# Antibody variants against the chromosome segregation protein ParM

The target was ParM from Enterobacteriaceae: MNNANMLEDGTEHRLERFSRIQKDALVLLLLCKEKGTAIVPFTRLLGFINSVPDCQVVAESNLRKSLKTLQQNGYVWKYRNKNDLTVSFELTSSGELQATSFRVRRLEAWGQADE

The starting antibody Fv, numbered sequentially along each chain, was: VH: QVQLVQSGAEVKKPGSSVKVSCKASGGTFSKLSISWVRQAPGQGLEYLGWINLKYDIIKYNEKFKGRVTITADKSTSTAYMELSSLRSEDTAVYYCARIGTYSRSRPYFSYWGQGTMVTVSS VL: DVVMTQSPLSLPVTLGQPASISCRSSQSEIAIWFYGGFHWFQQRPGQSPRRLIYEISNRDSGVPDRFSGSGSGTDFTLKISRVEAEDVGVYYCMQNLKGSSTFGQGTKLEIK

The predicted pose of the binder on its target:
């Protein structure tokens, strides 16, 4: 599926570094996709990222900025519902690969996976 | 396959320390995550802590308040758990293990050592 | 602080009958998903524990398909469709949160 936020020629613009919020957002989108919800409304994603105990609260503006950067760099698709103006996000192919890498690395760092 | 072989049983006096070894074979030790779990006689499993050798991260169960020290020697592929200031309630079988392995991208086996009985008696 | 409440603690069962073991986590469902650590372990008499089910519902290699795991919200269940004599032992749920693991109290399964 082509989207205006995705590079059309198959060239993916890659970030050299990801913020904590960007990593969290990608991993949460991946987990939602595994549970059958590939397109996640912003408000639900904000709720998910802030429902984990003992984590620093993520401000709405910081999540919006992080998702904008991920969109501009080809890691997520952004959708706007024309009726209620709900904004939603979905992983691109690049986003899915990157999210998978972050999830595996986290599981390794938390003693839940190794090589 | 990775195998974990532990040191033999020990009898200790209260107030002393014990250091249990866990030798890993059949894998790349420097990339393993090794957990330590104990089980008092007739009781359930209790988590002590773990070491991740890839990232050099060590975490402890706060219940033990610095009495547990987890180390590793990569040259001998051996992890260690030392419990200090022993009390009679520390009498237990101590296990090293690879637990909680996630294998979404590839199969990975959870594996436990044979256990080391530590008896603390006056 | 994670609390894992396991029930029943003692489970006598007739050979060939189903068995069900419940575990409730004090953590939210999202915390469990995000950190990827909810597993079931079996300890047969006189043996080291072994993992049966990882990440809620996935059987480890060599685990018979009569074992299944499921979860809804903060409630998780291990089921044995037809109990066999070799299933005698103690069953533990375990949750990991950012590298800190907590076991349930255990359920002793016995043949009556």
């Amino acid at each position: 599926m082509n989207n205006a936020n995705m590079l059309e020629d198959g060239t993916e613009h890659r970030l050299e570094r990801f913020s904590r919020i960007q990593k969290d957002a990608l991993v949460l989108l991946l987990l939602c996709k595994e549970k059958g919800t590939a397109i996640v409304p912003f408000t639900r994603l904000l709720g998910f990222i802030n429902s984990v105990p003992d984590c620093q609260v993520v401000a709405e503006s910081n999540l919006r900025k992080s998702l904008k950067t991920l969109q501009q760099n080809g890691y997520v698709w952004k959708y706007r519902n024309k009726n209620d103006l709900t904004v939603s996000f979905e992983l691109t192919s690049s986003g899915e690969l990157q999210a998978t890498s972050f999830r595996v690395r986290r599981l390794e760092a938390w003693g839940q996976a190794d090589e | 396959q990775v195998q974990l072989v532990q040191s033999g049983a020990e009898v200790k006096k209260p107030g002393s320390s014990v250091k249990v070894s866990c030798k890993a074979s059949g894998g790349t030790f420097s990339k393993l995550s090794i957990s330590w779990v104990r089980q008092a006689p007739g009781q359930g499993l209790e988590y002590l802590g773990w070491i991740n050798l890839k990232y050099d991260i060590i975490k402890y169960n706060e219940k033990f308040k610095g009495r547990v020290t987890i180390t590793a020697d990569k040259s001998t592929s051996t992890a260690y758990m030392e419990l200090s200031s022993l009390r009679s309630e520390d009498t237990a079988v101590y296990y090293c293990a690879r637990i909680g392995t996630y294998s979404r991208s590839r199969p990975y086996f959870s594996y436990w050592g044979q256990g080391t009985m530590v008896t603390v008696s006056s | 602080d994670v609390v894992m409440t396991q029930s029943p603690l003692s489970l006598p069962v007739t050979l060939g009958q189903p068995a069900s073991i419940s575990c409730r986590s004090s953590q939210s469902e999202i915390a469990i998903w995000f950190y990827g650590g909810f597993h079931w372990f079996q300890q047969r008499p006189g043996q080291s524990p072994r993992r049966l089910i990882y990440e809620i519902s996935n059987r480890d290699s060599g685990v018979p398909d009569r074992f299944s795991g499921s979860g809804s919200g903060t409630d998780f269940t291990l089921k044995i469709s037809r109990v066999e004599a070799e299933d005698v032992g103690v069953y533990y749920c375990m949750q990991n949160l950012k590298g800190s693991s907590t076991f349930g109290q255990g359920t002793k399964l016995e043949i009556k």

Every structure and binding outcome described here was predicted by computation, and none was measured.

## Light CDR1 and the CDR3 loops

In the first step, light Gly36→Lys left computed binding about the same. Glycine had only grazed target Leu107 and Gln112, whereas lysine lay against target Arg103 and Leu107. Placing a positive charge beside Arg103 may have offset the added packing, and heavy Arg104 also lost its salt bridge to target Glu34. The starting design remained the parent sequence.

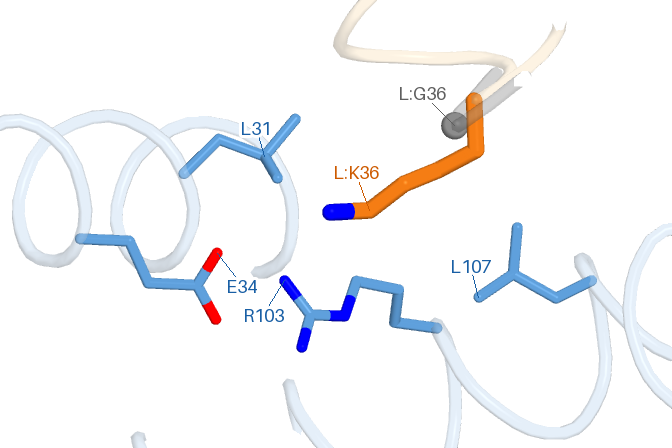
Light Gly36→Lys is shown with the old side chain in gray, the new one in orange, and target Leu31, Glu34, Arg103 and Leu107 in blue. These views use one predicted model apiece and draw its polar contacts as dashes; only those that persist from model to model count as bonds in the text.

Heavy Tyr102→Leu ranked level with the parent sequence and was not kept. Tyrosine had rested on target Leu107 and formed a backbone hydrogen bond with target Gln112. Leucine rested on target Ala113 and bonded to the backbone of target Asp114 instead, apparently an even exchange.

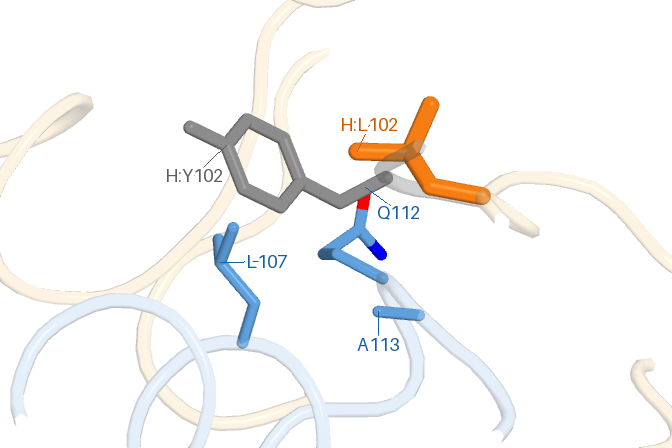
Heavy Tyr102→Leu is shown near target Leu107, Gln112 and Ala113, with the old binder laid onto the new pose.

Light Gly99→Pro came out behind in the prediction and was dropped. Glycine had made only glancing contact with target Trp110. Proline restricts the backbone and may have distorted light CDR3, but the variant could not be placed reliably on the target, so no contacts were available to explain the result.

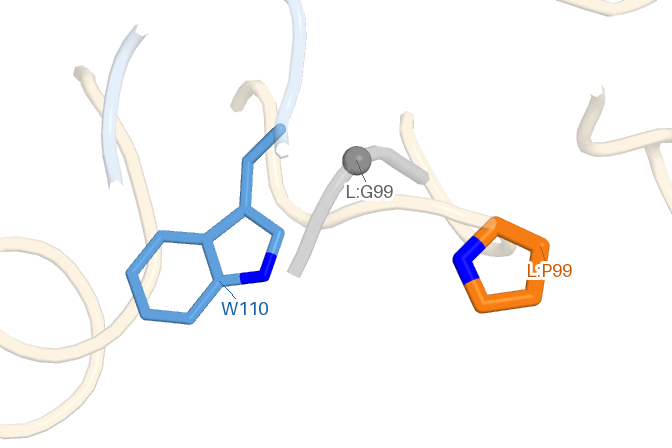
Light Gly99→Pro is shown beside target Trp110, with the variant laid onto the earlier pose.

Heavy Tyr108→His made no appreciable difference in silico, and the parent sequence stood. Tyrosine had merely brushed target Asp114, and histidine found no steady partner, suggesting that neither ring contributed much to recognition.

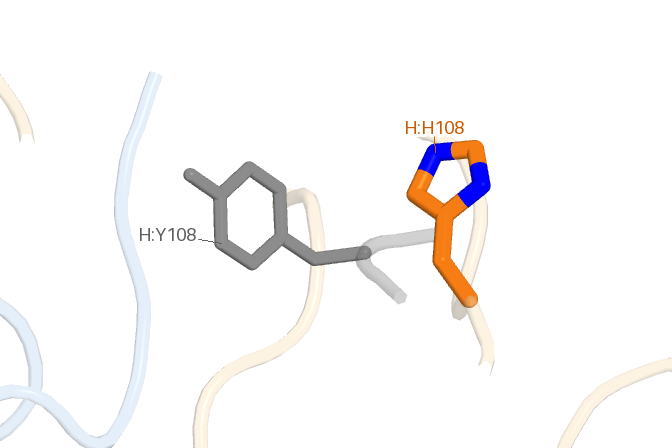
Heavy Tyr108→His is shown with the old binder laid onto the new pose and no target residue close enough to draw.

Light Trp33→Leu was predicted to improve binding and entered the parent sequence. Both side chains packed against target Leu31, but with leucine present, light Phe34 also reached Leu31 and light Ile30 met target Lys35. The smaller hydrophobic residue probably let its neighbors settle against this helical surface. Farther away, heavy Asn52 gained a hydrogen bond to the backbone of target Ala109, while heavy Arg104 lost its salt bridge to target Glu34.

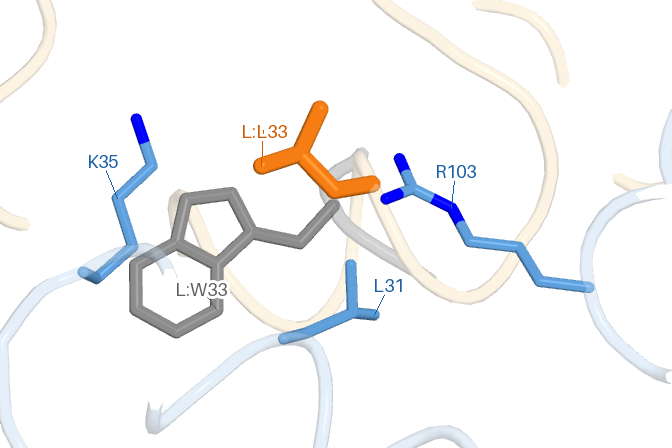
Light Trp33→Leu is shown with target Leu31, Lys35 and Arg103.

## Around the target's C-terminal tail

Computed binding went up with heavy Gly100→Ala, which was carried forward. Glycine had scarcely reached target Gly111 and Gln112, while alanine fitted against Gln112 and Ala113. Heavy Ser33 also gained a backbone hydrogen bond to target Asp114, although heavy CDR2 gave up contacts with target Glu108 and Ala109. The added methyl group plausibly filled a small gap and steadied the tail.

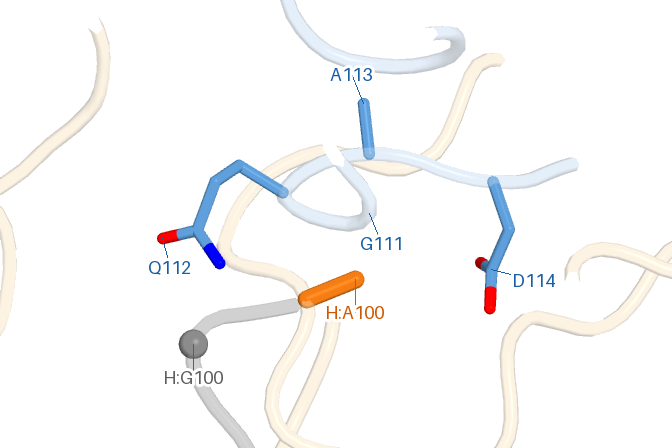
Heavy Gly100→Ala is shown along target Gly111, Gln112, Ala113 and Asp114, with the old binder laid onto the new pose.

Heavy Leu32→Phe ranked worse than the new parent sequence and was set aside. Like leucine, phenylalanine only skimmed target Asp114 and Glu115, so its larger ring brought no direct benefit. Heavy Ser33 gained packing against target Gly111, and heavy Lys54 regained a salt bridge to target Glu108. These contacts did not explain the decline.

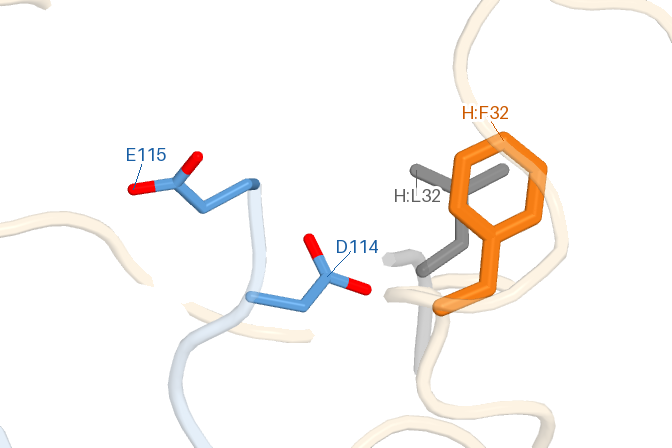
Heavy Leu32→Phe is shown near target Asp114 and Glu115.

With light Asn96→Met, computed binding fell sharply, and asparagine was retained. Both residues lay against target Gln112, but in the variant heavy Ala100 no longer did, and heavy Thr101 formed a hydrogen bond to it. Heavy Ser33 lost its bond to target Asp114, and heavy Trp50 lost contact with target Ala109, although other heavy CDR2 residues reached that alanine. Replacing a compact amide with a longer, nonpolar chain may have shifted the tail into a poorer fit.

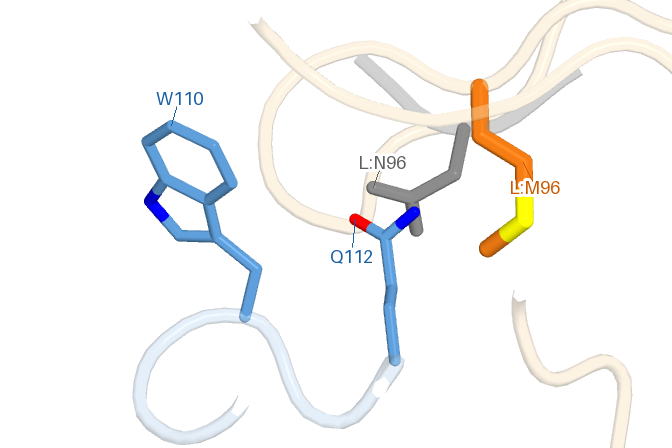
Light Asn96→Met is shown with target Trp110 and Gln112.

Heavy Leu32→Tyr underperformed in silico and was not adopted. Tyrosine did not maintain even leucine's faint contact with target Asp114 and Glu115. Despite some gains elsewhere, heavy Ser33 lost its bond to Asp114 and heavy Ala100 its packing against target Gln112. Together with the phenylalanine result, this suggested that an aromatic ring suited the position less well than leucine.

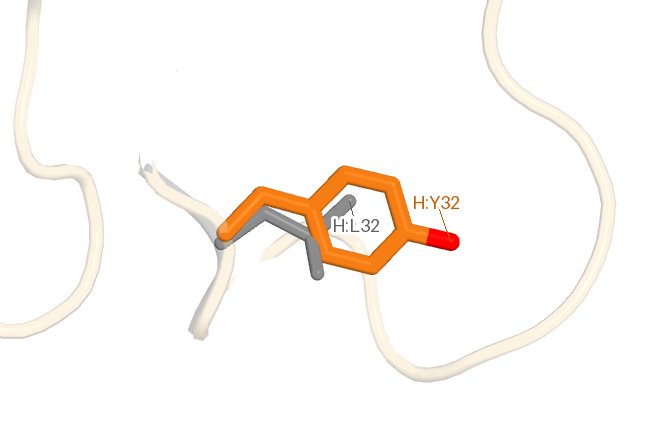
Heavy Leu32→Tyr is shown with the old binder laid onto the new pose and no target residue within drawing range.

Light Gly37→Asp came out far behind in the prediction, leaving the parent sequence unchanged. Neither residue did more than brush target Gln112. Light CDR1 gained packing elsewhere, but heavy Ser33, Trp50 and Ala100 lost contacts with target Asp114, Ala109 and Ala113, respectively. The loop may have needed glycine's small size or backbone freedom to accommodate the tail.

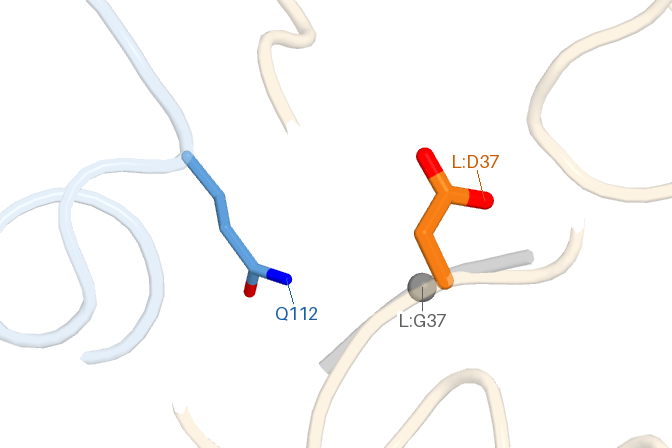
Light Gly37→Asp is shown beside target Gln112.

## Target Trp110 and the loop around Pro53

Light Lys98→Gly was predicted to impair binding severely and was discarded. Lysine had lain against target Trp110, which glycine hardly reached. The hydrocarbon portion of lysine can cover an indole ring, and losing that cover, perhaps along with loosening light CDR3, was a likely cause. Contacts gained with target Pro53, Glu108 and Ala109 did not compensate.

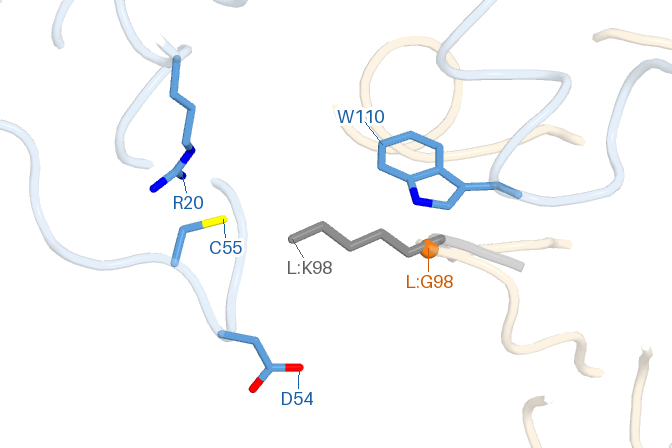
Light Lys98→Gly is shown with target Arg20, Asp54, Cys55 and Trp110.

Light Tyr35→Arg outperformed the parent sequence in silico and was kept. Arginine preserved tyrosine's packing against target Val52, extended it to Pro53 and formed a salt bridge with Asp54. Its long stem and charged tip appeared well matched to a loop offering nonpolar surface beside an acid. Light Phe34 also gained contact with Val52, and heavy Ser33 bonded to the backbone of target Gly111, although light Glu55 came near the like charge of target Glu34.

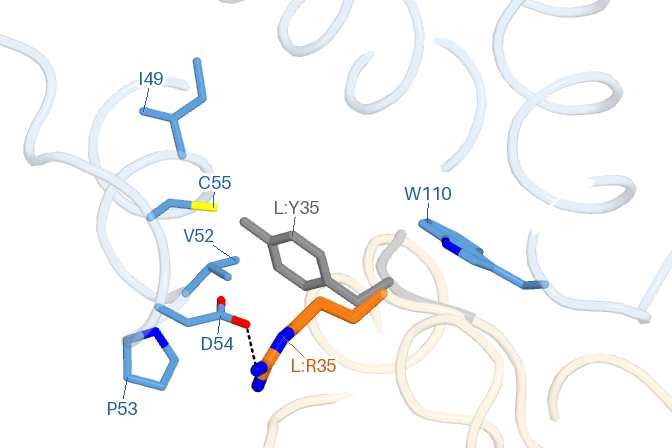
Light Tyr35→Arg is shown among target Ile49, Val52, Pro53, Asp54, Cys55 and Trp110.

## Heavy CDR3 and the acidic end of the tail

Computed binding went down with heavy Ala100→His, so alanine stayed. Histidine packed against target Asp114 and hydrogen-bonded to it, but gave up alanine's contacts with target Gln112 and Ala113. Heavy Lys31 and Ser33 also lost hydrogen bonds to the backbone of target Glu115 and Gly111, respectively. Since alanine ranked above both glycine and histidine, the site seemed to suit a small side chain better than none or a ring.

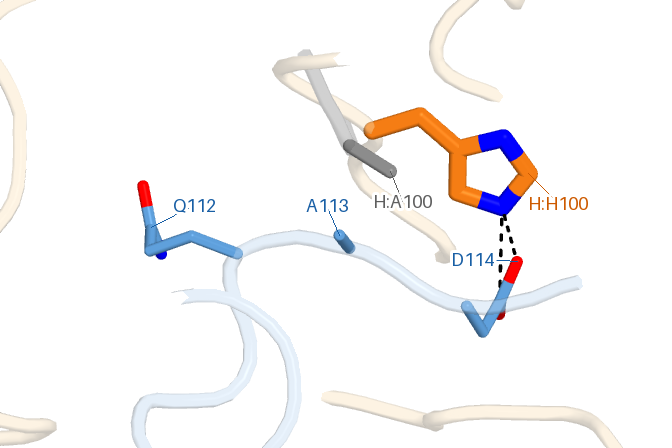
Heavy Ala100→His is shown with target Gln112, Ala113 and Asp114.

Heavy Arg104→Ser ranked about the same as the parent sequence and was not carried forward. Arginine had packed against target Glu115 and formed a salt bridge with it, whereas serine only grazed Asp114 and Glu115. Light Leu33 also lost a backbone hydrogen bond to target Arg103. The salt bridge may have been worth little, as is common for ion pairs at flexible chain ends.

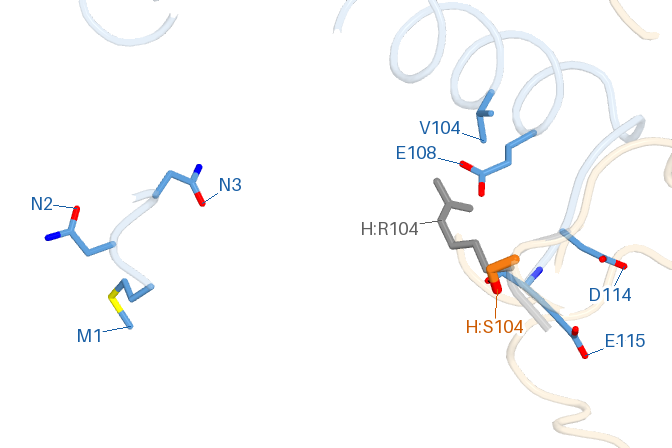
Heavy Arg104→Ser is shown with target residues including Val104, Glu108, Asp114 and Glu115.

## The interface as a whole

The best design of the series combined light Trp33→Leu, heavy Gly100→Ala and light Tyr35→Arg. It ranked far better than the start, and its interface was predicted with confidence.

Its sequence was: VH: QVQLVQSGAEVKKPGSSVKVSCKASGGTFSKLSISWVRQAPGQGLEYLGWINLKYDIIKYNEKFKGRVTITADKSTSTAYMELSSLRSEDTAVYYCARIATYSRSRPYFSYWGQGTMVTVSS VL: DVVMTQSPLSLPVTLGQPASISCRSSQSEIAILFRGGFHWFQQRPGQSPRRLIYEISNRDSGVPDRFSGSGSGTDFTLKISRVEAEDVGVYYCMQNLKGSSTFGQGTKLEIK

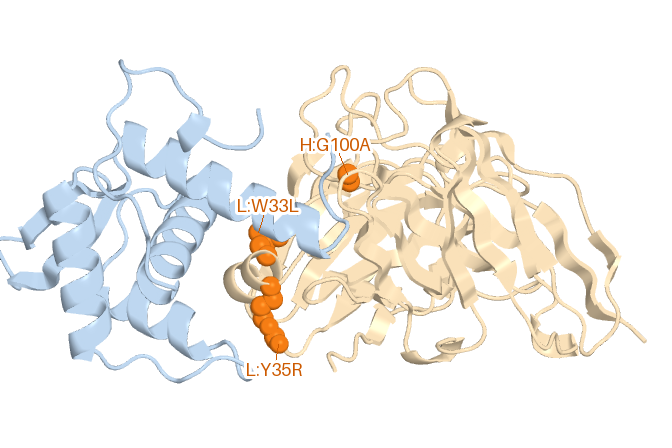
The whole complex is shown with the target in pale blue, the binder in pale orange and the side chains that differ from the start as orange spheres.

The predictions favored a binder that covered the target's helical surface with hydrophobic light CDR1 residues. Light Ile30, Leu33 and Phe34 gathered around target Leu31, with leucine preferred to tryptophan at position 33. Long, positively charged side chains were favored at light 35 and 98: both paired with target Asp54, while Arg35 covered target Val52 and Pro53 and Lys98 covered target Trp110.

Along the tail, the predictions favored a close fit, with alanine at heavy 100, asparagine at light 96 and glycine at light 37. Heavy Lys31, Ser33, Thr101 and Tyr102 supplied backbone hydrogen bonds. Heavy Trp50 lay across target Ala109 to Gly111, heavy Arg98 paired with target Asp114, and light His39 bonded to target Gln112, although no mutation tested these side chains.

The changes most strongly disfavored in silico were methionine at light 96, aspartate at light 37 and glycine at light 98. The predictions also argued against aromatic rings at heavy 32, histidine at heavy 100 and proline at light 99. Light 36 and heavy 102, 104 and 108 each tolerated the one substitution tried, without a predicted gain.